# Mutations in a nanobody against FliW

The target was the flagellar biosynthesis protein FliW from Arcobacteraceae.

Target sequence: MYDVKVPILGFDKIKNMNIKKLDNDFSILEIDSEDGTNMHLLSSNSIKSFDIDINEDFLKKMSIDEDTKISFYFSIVINNPISNSVVNLTAPIVVNEDKKLLGQYVIKDSNCLFTTMAELNT

Starting nanobody, numbered sequentially along the chain: QVQLQESGGGLVQPGGSLRLSCAASGTDFISLRLGWYRQAPGKERELVASINLLRRTNYAESVEGRFTISRDNVKNTLYLQMNSLKPEDTAMYYCRDYSGGSWGQGTQVTVSS

Co-folded model of the target and the binder:
């Protein structure tokens, strides 16, 4: 169970969530266990290049320092056919694994960071 | 609810081959990770093979090198090619969407001389 320190877009009222790991590439963010609201996640480790500058305010809210074990995830919107599924690189989900904290970091600059599974270099 | 239909089982001699199929009925169901499981009488269900949306695979040690899992992401169809079958492979075989699916009815594989 993870404490949400920076709200997930569209789920501002939900303060605790769970992450179900499926494998090294995919996970499910369990947003509300009562109504079964879920989000599919792709690990940043599943793509060959990912780098991000996170601002100091977000790092403080997430209790992240240079020794913290952190994970990055991207939401994925599943489409038909599956190869047309869309990965949102604009607002990664950041996890403090040491303290079980979760937050979404919105990258201000561009919707050019959406990509399809067909275009994603894995 | 995901509706999965297993097929391709049957009776085969040791050393033979079978190809199992798992078809999702015509919905927009998308599966991040699909797997084949088997259950022999009196035993627990065990994972045989799994494959994710990126086609990365995992195999039980007992079937590695003999079985090949694959997926068709356009048709959302899962396959298990089973070669060099042994009596120990006799079981009911099930496909499952590991991300949250229910079990199908299964297809029987019987390896007997």
């Amino acid at each position: 169970m993870y404490d949400v320190k920076v709200p997930i877009l569209g789920f501002d009222k939900i303060k605790n969530m769970n992450i179900k790991k499926l494998d090294n590439d995919f996970s499910i963010l369990e947003i509300d266990s009562e109504d079964g609201t879920n989000m599919h996640l792709l690990s940043s480790n599943s793509i060959k290049s990912f780098d991000i500058d996170i601002n100091e305010d977000f790092l403080k809210k997430m209790s992240i320092d240079e020794d913290t074990k952190i994970s990055f995830y991207f939401s994925i919107v599943i489409n038909n056919p599956i190869s047309n599924s869309v990965v949102n690189l604009t607002a990664p989900i950041v996890v403090n694994e040491d303290k079980k904290l979760l937050g979404q970091y919105v990258i201000k600059d561009s919707n050019c960071l959406f990509t399809t599974m067909a275009e994603l270099n894995t | 609810q995901v509706q999965l239909q297993e097929s391709g089982g049957g009776l085969v001699q040791p050393g033979g081959s079978l190809r199992l199929s798992c078809a999702a009925s015509g919905t927009d169901f998308i599966s991040l990770r699909l797997g084949w499981y088997r259950q022999a009488p009196g035993k627990e269900r065990e994972l045989v093979a799994s494959i994710n949306l990126l086609r990365r695979t995992n195999y039980a040690e007992s079937v590695e090198g003999r079985f090949t899992i694959s997926r068709d992401n356009v048709k959302n169809t899962l396959y298990l090619q089973m070669n060099s079958l042994k009596p120990e492979d006799t079981a009911m075989y099930y496909c499952r969407d590991y991300s949250g699916g229910s079990w199908g009815q299964g297809t029987q594989v019987t390896v007997s001389s």

All structures and outcomes here were computed, and none was measured experimentally.

## F29L and I30P

Once F29L and I30P were made in CDR1, the predicted interaction with the target was strengthened. Phe29 had made no steady contact, whereas Leu29 rested against FliW's Asn79. Pro30 kept the target's Ile78 from among Ile30's partners, and the backbone of binder Asp28 gained a hydrogen bond to target Asn80, although binder Tyr98 left Leu22. The loop may have fitted better overall, and both mutations were carried forward.

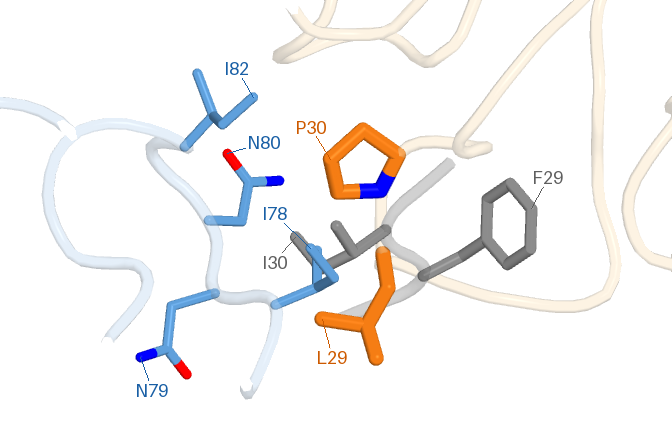
F29L and I30P by target Ile78, Asn79, Asn80 and Ile82, with old side chains gray, new ones orange and target residues blue. Each close-up shows one of several predicted models, with close polar atoms joined by dashes; the text counts only contacts that most of the models share.

## N52H and L54H

There was reason to expect that N52H with L54H made binding much weaker. In CDR2, Asn52 had hydrogen-bonded to FliW's Asp23 and Asp25, while Leu54 lay against its Asp25, Phe26 and Met117. The variant could not be placed reliably, perhaps because bulky polar rings suited neither site.

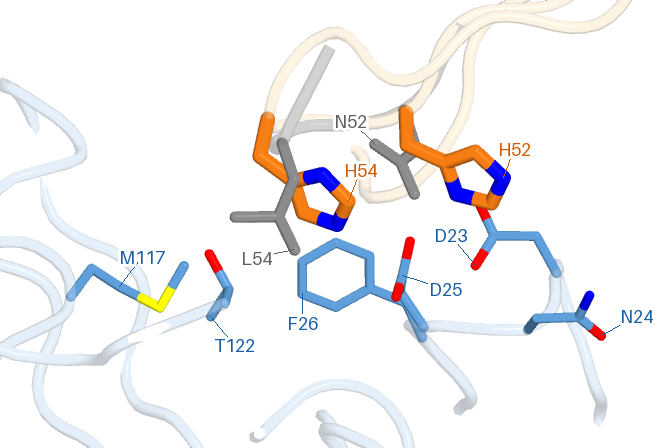
N52H and L54H laid onto the earlier pose, near target Asp23, Asp25, Phe26 and Met117.

## Y98S

Given Y98S in CDR3, the model expected diminished binding. Tyr98 had formed a backbone hydrogen bond to FliW's Lys20, but Ser98 only grazed Leu22. Binder Asp28 lost its bond to Asn80, while framework Asn73 gained a backbone bond to target Ile82. The ring may have helped hold the loop in position.

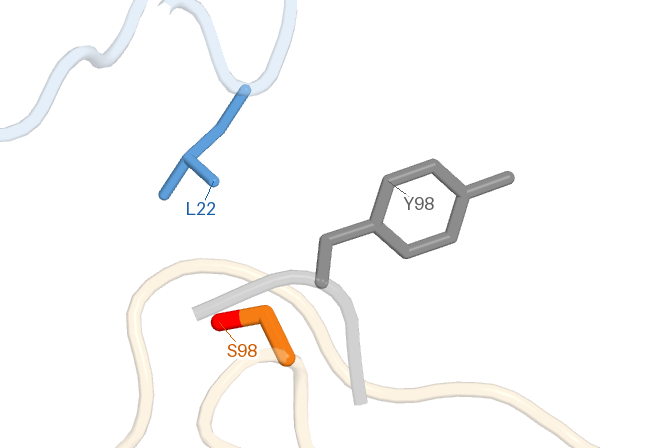
Y98S beside target Leu22.

## L53I and L54P

For the L53I and L54P variant, predicted affinity fell sharply. Leu53 had nestled against FliW's Phe26, Ile78 and Ile82, next to Leu54 on Phe26 and Met117. No dependable pose emerged. Proline may have distorted CDR2, though its effect could not be separated from the isoleucine's.

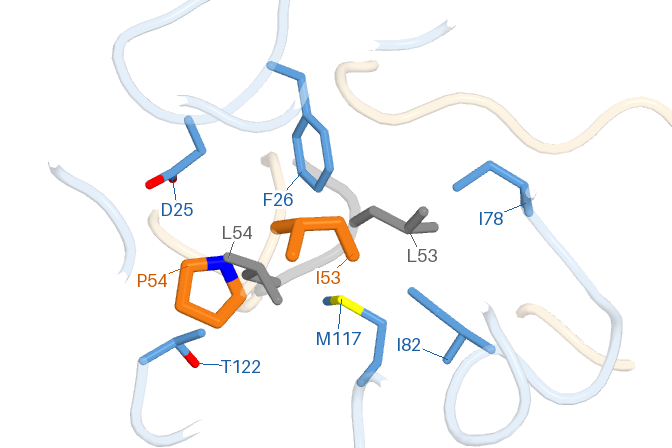
L53I and L54P laid onto the earlier pose, near target Phe26, Ile78, Ile82 and Met117.

## L54M and S99Y

The computed binding call for L54M with S99Y was a loss. Met54 kept leucine's partners. In CDR3, Tyr99 traded serine's backbone hydrogen bond to FliW's Lys20 for contact with its Lys20, Leu22 and Ile28 and a hydrogen bond to its Glu30. These added contacts did not explain the decline.

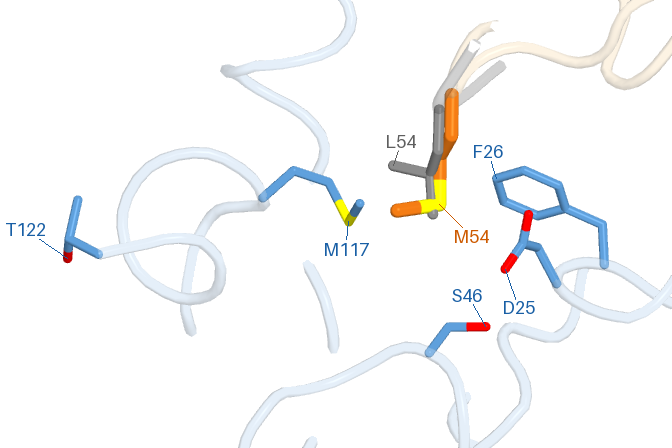
L54M among target Asp25, Phe26, Ser46, Met117 and Thr122.

## L53V

What L53V produced was essentially unaltered predicted binding. The shorter valine still reached FliW's Phe26 and Ile82 but not Ile78, suggesting that this last contact was dispensable here. Leu53 was retained.

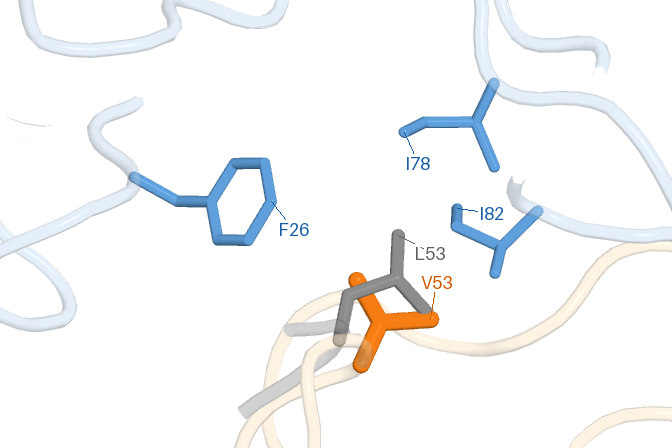
L53V by target Phe26, Ile78 and Ile82.

## L53P and G101D

Once L53P and G101D were made, the modelled interaction was severely undermined. Pro53 kept the same partners as valine had, and Asp101 in CDR3 turned a glancing contact with FliW's Lys20 into a salt bridge. However, the nanobody shifted, and its Arg56 lost close contact with target Asp25. Proline's backbone constraint was a possible cause.

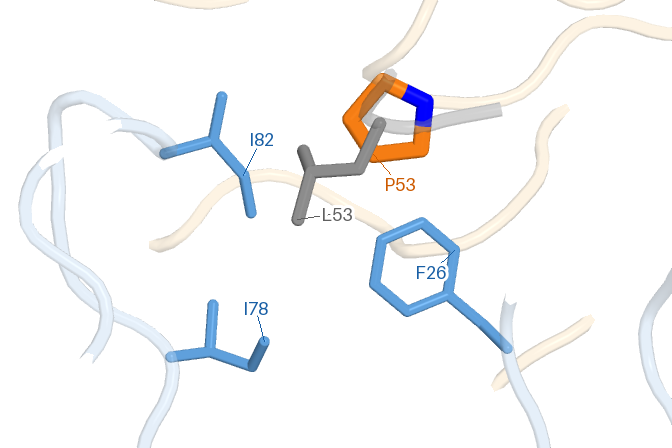
L53P by target Phe26, Ile78 and Ile82.

## G100D

There was reason to expect that G100D made binding neither stronger nor weaker. Neither glycine nor aspartate at this CDR3 position touched the target steadily, so the charge probably had nothing to act on. Gly100 stayed.

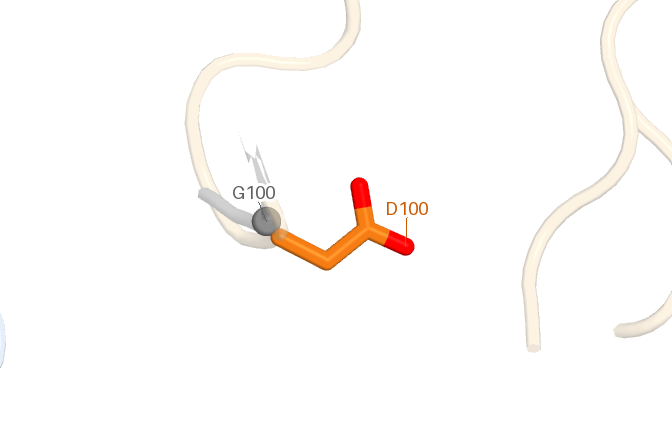
G100D, with no target residue close enough to be drawn.

## L32I

Given L32I in CDR1, the model expected greatly diminished binding. Leu32 had sat among FliW's Leu22, Phe26, His40 and Ile78, and isoleucine no longer reached Ile78. As the two side chains are equal in size and similarly hydrophobic, shape probably mattered: isoleucine branches closer to the backbone.

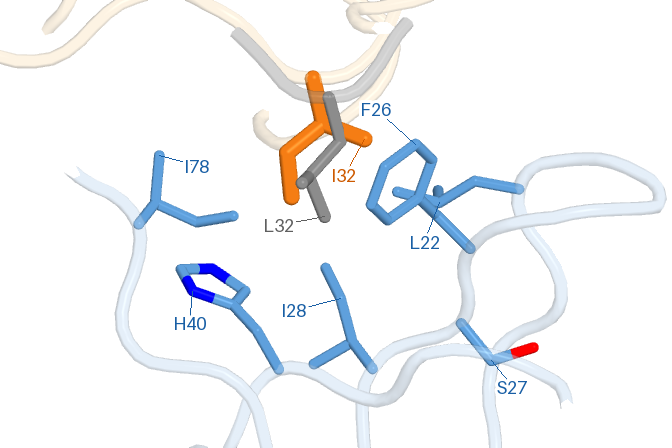
L32I among target Leu22, Phe26, His40 and Ile78.

## S99F

For the S99F variant, predicted affinity fell. Phe99 leaned on FliW's Leu22 but gave up the backbone bond to Lys20. Binder Asn73 gained backbone bonds to target Ile82 and Ser83, while binder Asp28 lost its bond to Asn80 and Arg33 its close fit against Asp23. The ring may have been accommodated at the expense of CDR1.

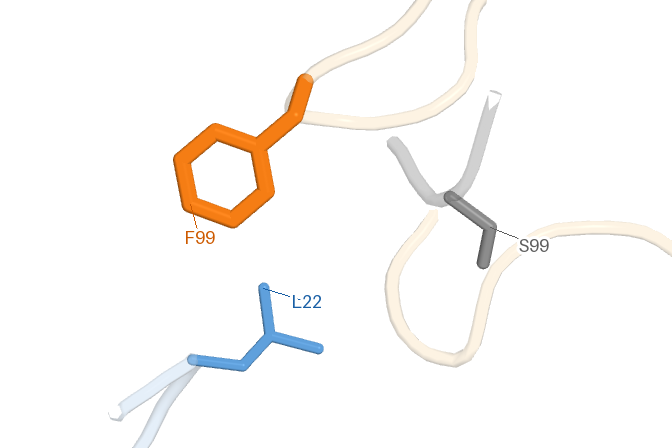
S99F beside target Leu22, with the old binder laid onto the new pose.

## L53R and G101K

The computed binding call for L53R with G101K was a large loss, and no trustworthy pose was found. Arginine would have brought charge to the hydrophobic patch at FliW's Phe26, Ile78 and Ile82, while lysine would have approached its like-charged Lys20. Either could have been responsible.

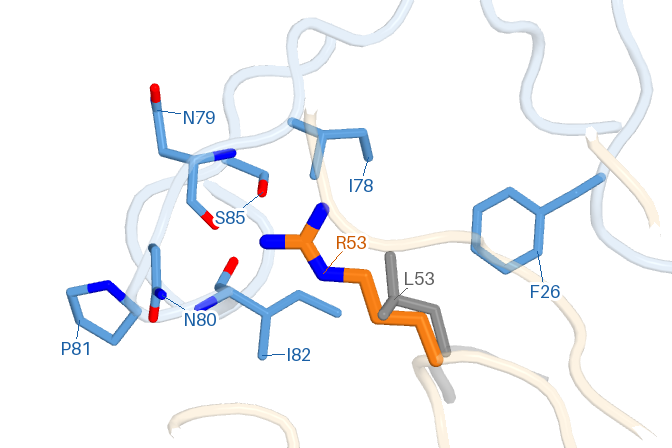
L53R laid onto the earlier pose, near target Phe26, Ile78 and Ile82.

## R33K and R56Y

What R33K and R56Y produced was much weaker predicted binding. Arg33 in CDR1 had formed a salt bridge with FliW's Asp23, whereas Lys33 merely touched it and lay against Leu22, bonding to that residue's backbone. In CDR2, Tyr56 stayed against target Asp25 but lost arginine's salt bridge to it and the hydrogen bond to the Thr122 backbone. Losing these polar links together may have been costly.

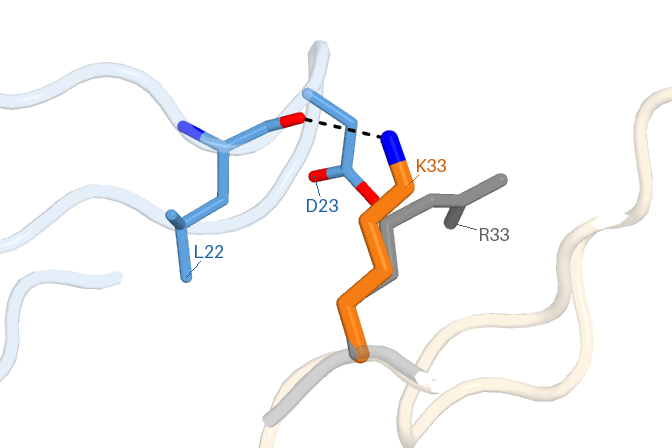
R33K by target Leu22 and Asp23.

## S99E

Once S99E was made, the predicted interaction was strengthened. Glu99 preserved serine's backbone bond to FliW's Lys20, extended along Ile28 and His40, and hydrogen-bonded to His40. A slender side chain with a polar tip apparently reached this strand surface without sacrificing the backbone anchor. Glu99 joined the best design so far.

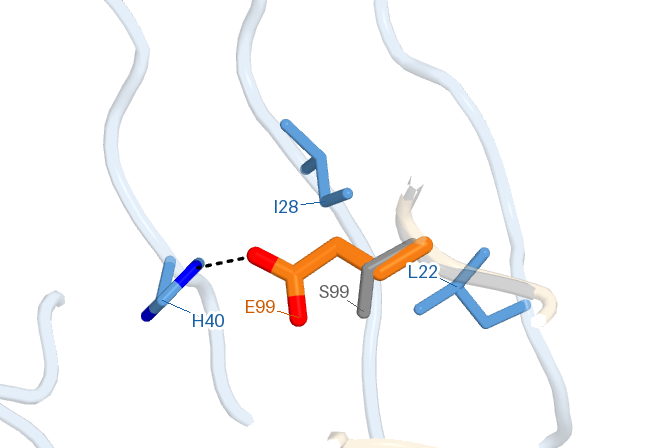
S99E near target Leu22, Ile28 and His40.

## R33V and G101D

There was reason to expect that R33V with G101D made binding stronger. Val33 gave up the salt bridge to FliW's Asp23 but fitted against Leu22, Asp23 and Phe26, and binder Tyr98 regained contact with Leu22. Asp101, like glycine, only brushed Lys20. The contacts suggested hydrophobic fit as the source of the gain, although neither mutation was tried alone. Both were carried forward.

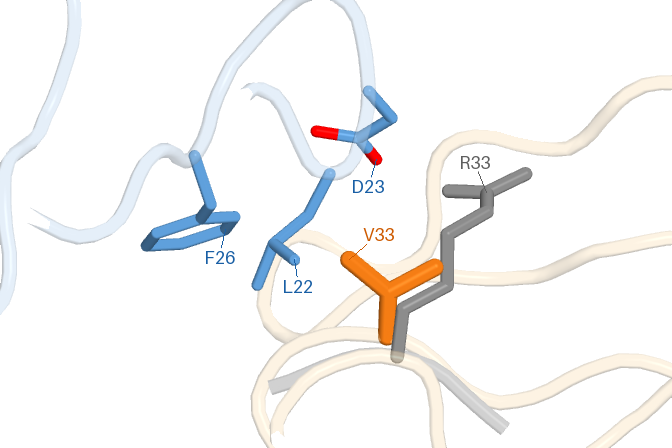
R33V by target Leu22, Asp23 and Phe26.

## E99I

Given E99I, the model expected diminished binding. Ile99 only skimmed FliW's Leu22, Ile28 and His40, and glutamate's hydrogen bonds to Lys20 and His40 disappeared. As with phenylalanine, hydrophobicity seemed a poor substitute for those bonds.

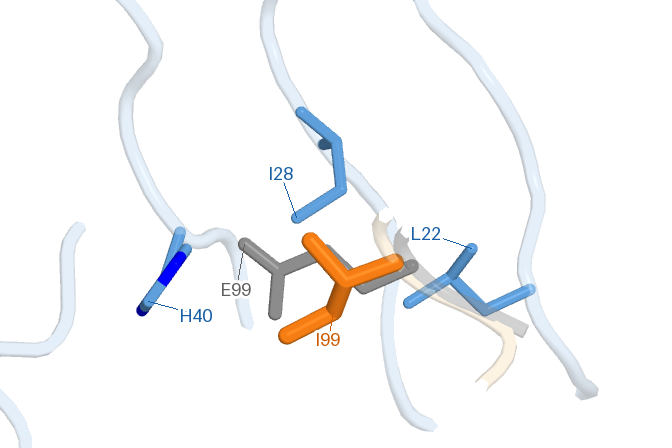
E99I near target Leu22, Ile28 and His40.

## N52Y

For the N52Y variant, predicted affinity fell steeply, leaving no credible pose. Asparagine's compact amide had bonded to FliW's Asp23 and Asp25 while resting against Phe26. Tyrosine was probably too large for that space, as histidine may have been.

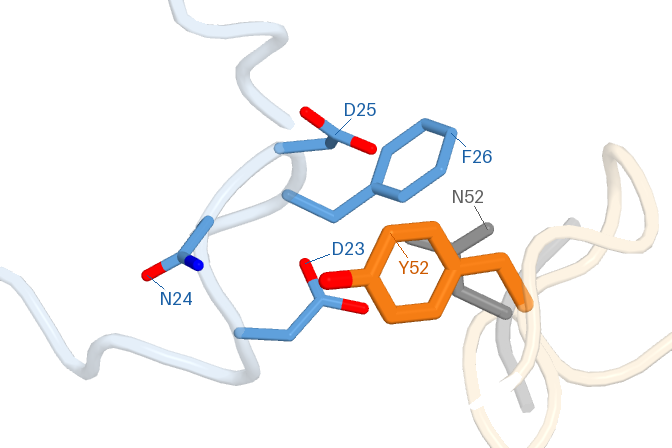
N52Y by target Asp23, Asn24, Asp25 and Phe26.

## V33K and E99S

The computed binding call for V33K with E99S was a loss. Lys33 bonded to the backbone of FliW's Leu22 but lacked valine's contact with Phe26, and binder Tyr98 slipped off Leu22. Ser99 made only faint contacts, without glutamate's hydrogen bonds. Both changes plausibly contributed.

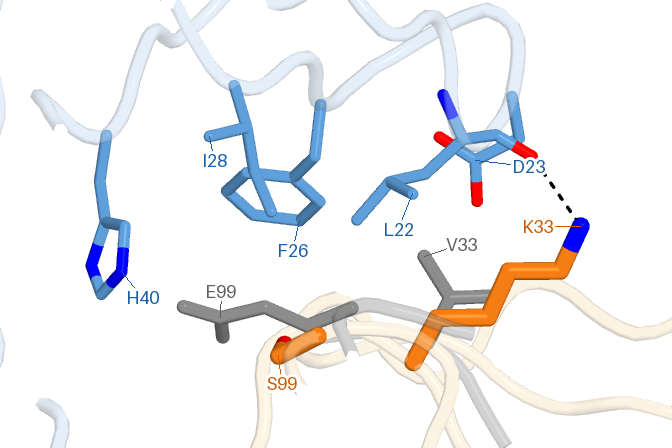
V33K and E99S near target Leu22, Asp23, Phe26, Ile28 and His40.

## P30H and V33K

What P30H and V33K produced was far weaker predicted binding. His30 touched FliW's Ile78 and Ile82, as proline had in the best design so far, and Lys33 again missed Phe26. Binder Asp28, Leu29 and Tyr98 lost their contacts with target Asn80, Asn79 and Leu22, respectively. Proline may have been holding CDR1 in shape, though its replacement was not tried alone.

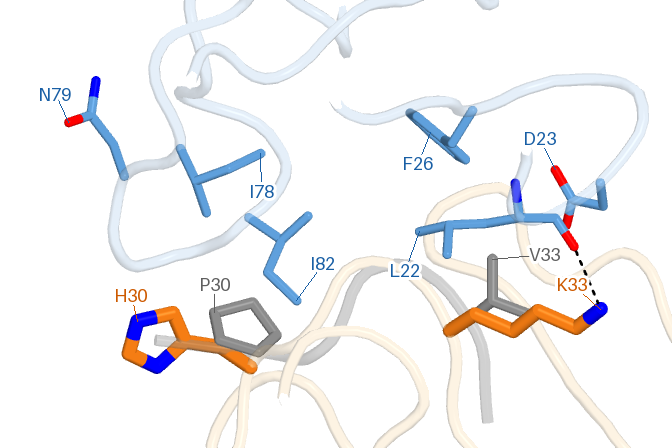
P30H and V33K near target Leu22, Asp23, Phe26, Ile78, Asn79 and Ile82.

## The best design and what FliW wanted

The best design combined F29L, I30P, R33V, S99E and G101D. Its interface was modelled with confidence, and it was predicted to bind far better than the starting nanobody.

Final sequence: QVQLQESGGGLVQPGGSLRLSCAASGTDLPSLVLGWYRQAPGKERELVASINLLRRTNYAESVEGRFTISRDNVKNTLYLQMNSLKPEDTAMYYCRDYEGDSWGQGTQVTVSS

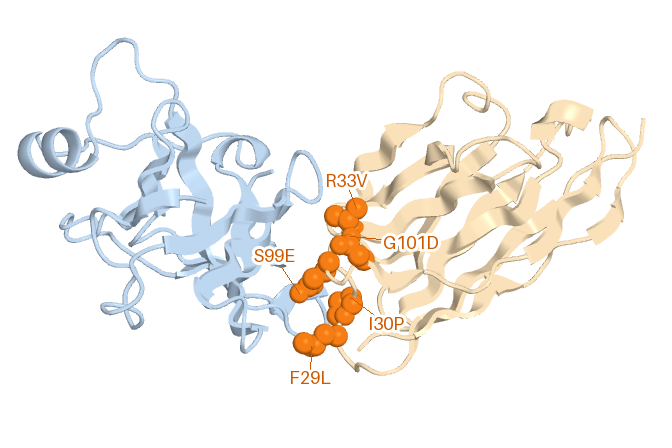
The whole final complex, with FliW pale blue, the nanobody pale orange and side chains that differ from the start as orange spheres.

The predictions favored compact hydrophobic side chains over FliW's Leu22, Phe26, Ile78 and Ile82. On the binder, that meant leucine specifically at 32, leucine or valine at 53, and Val33, which arrived with Asp101. Binder Leu54 extended this surface toward target Met117, while the Leu29 and Pro30 pair lined the target loop from Ile78 to Ile82.

Around that core, they favored well-placed polar groups: binder Asn52 bonding to target Asp23 and Asp25, Arg56 pairing with Asp25, and Glu99 reaching His40. Binder Tyr98 and Glu99 also held target Lys20 through their backbones, whereas position 100 appeared indifferent to aspartate.

They disfavored isoleucine at binder position 32, a ring at 52, serine at 98, and aromatic or purely hydrophobic residues at 99. Designs with proline at 53 or 54, arginine at 53 or lysine at 33 also fared worse, though always alongside another mutation. An added salt bridge or extra contacts did not ensure a predicted gain.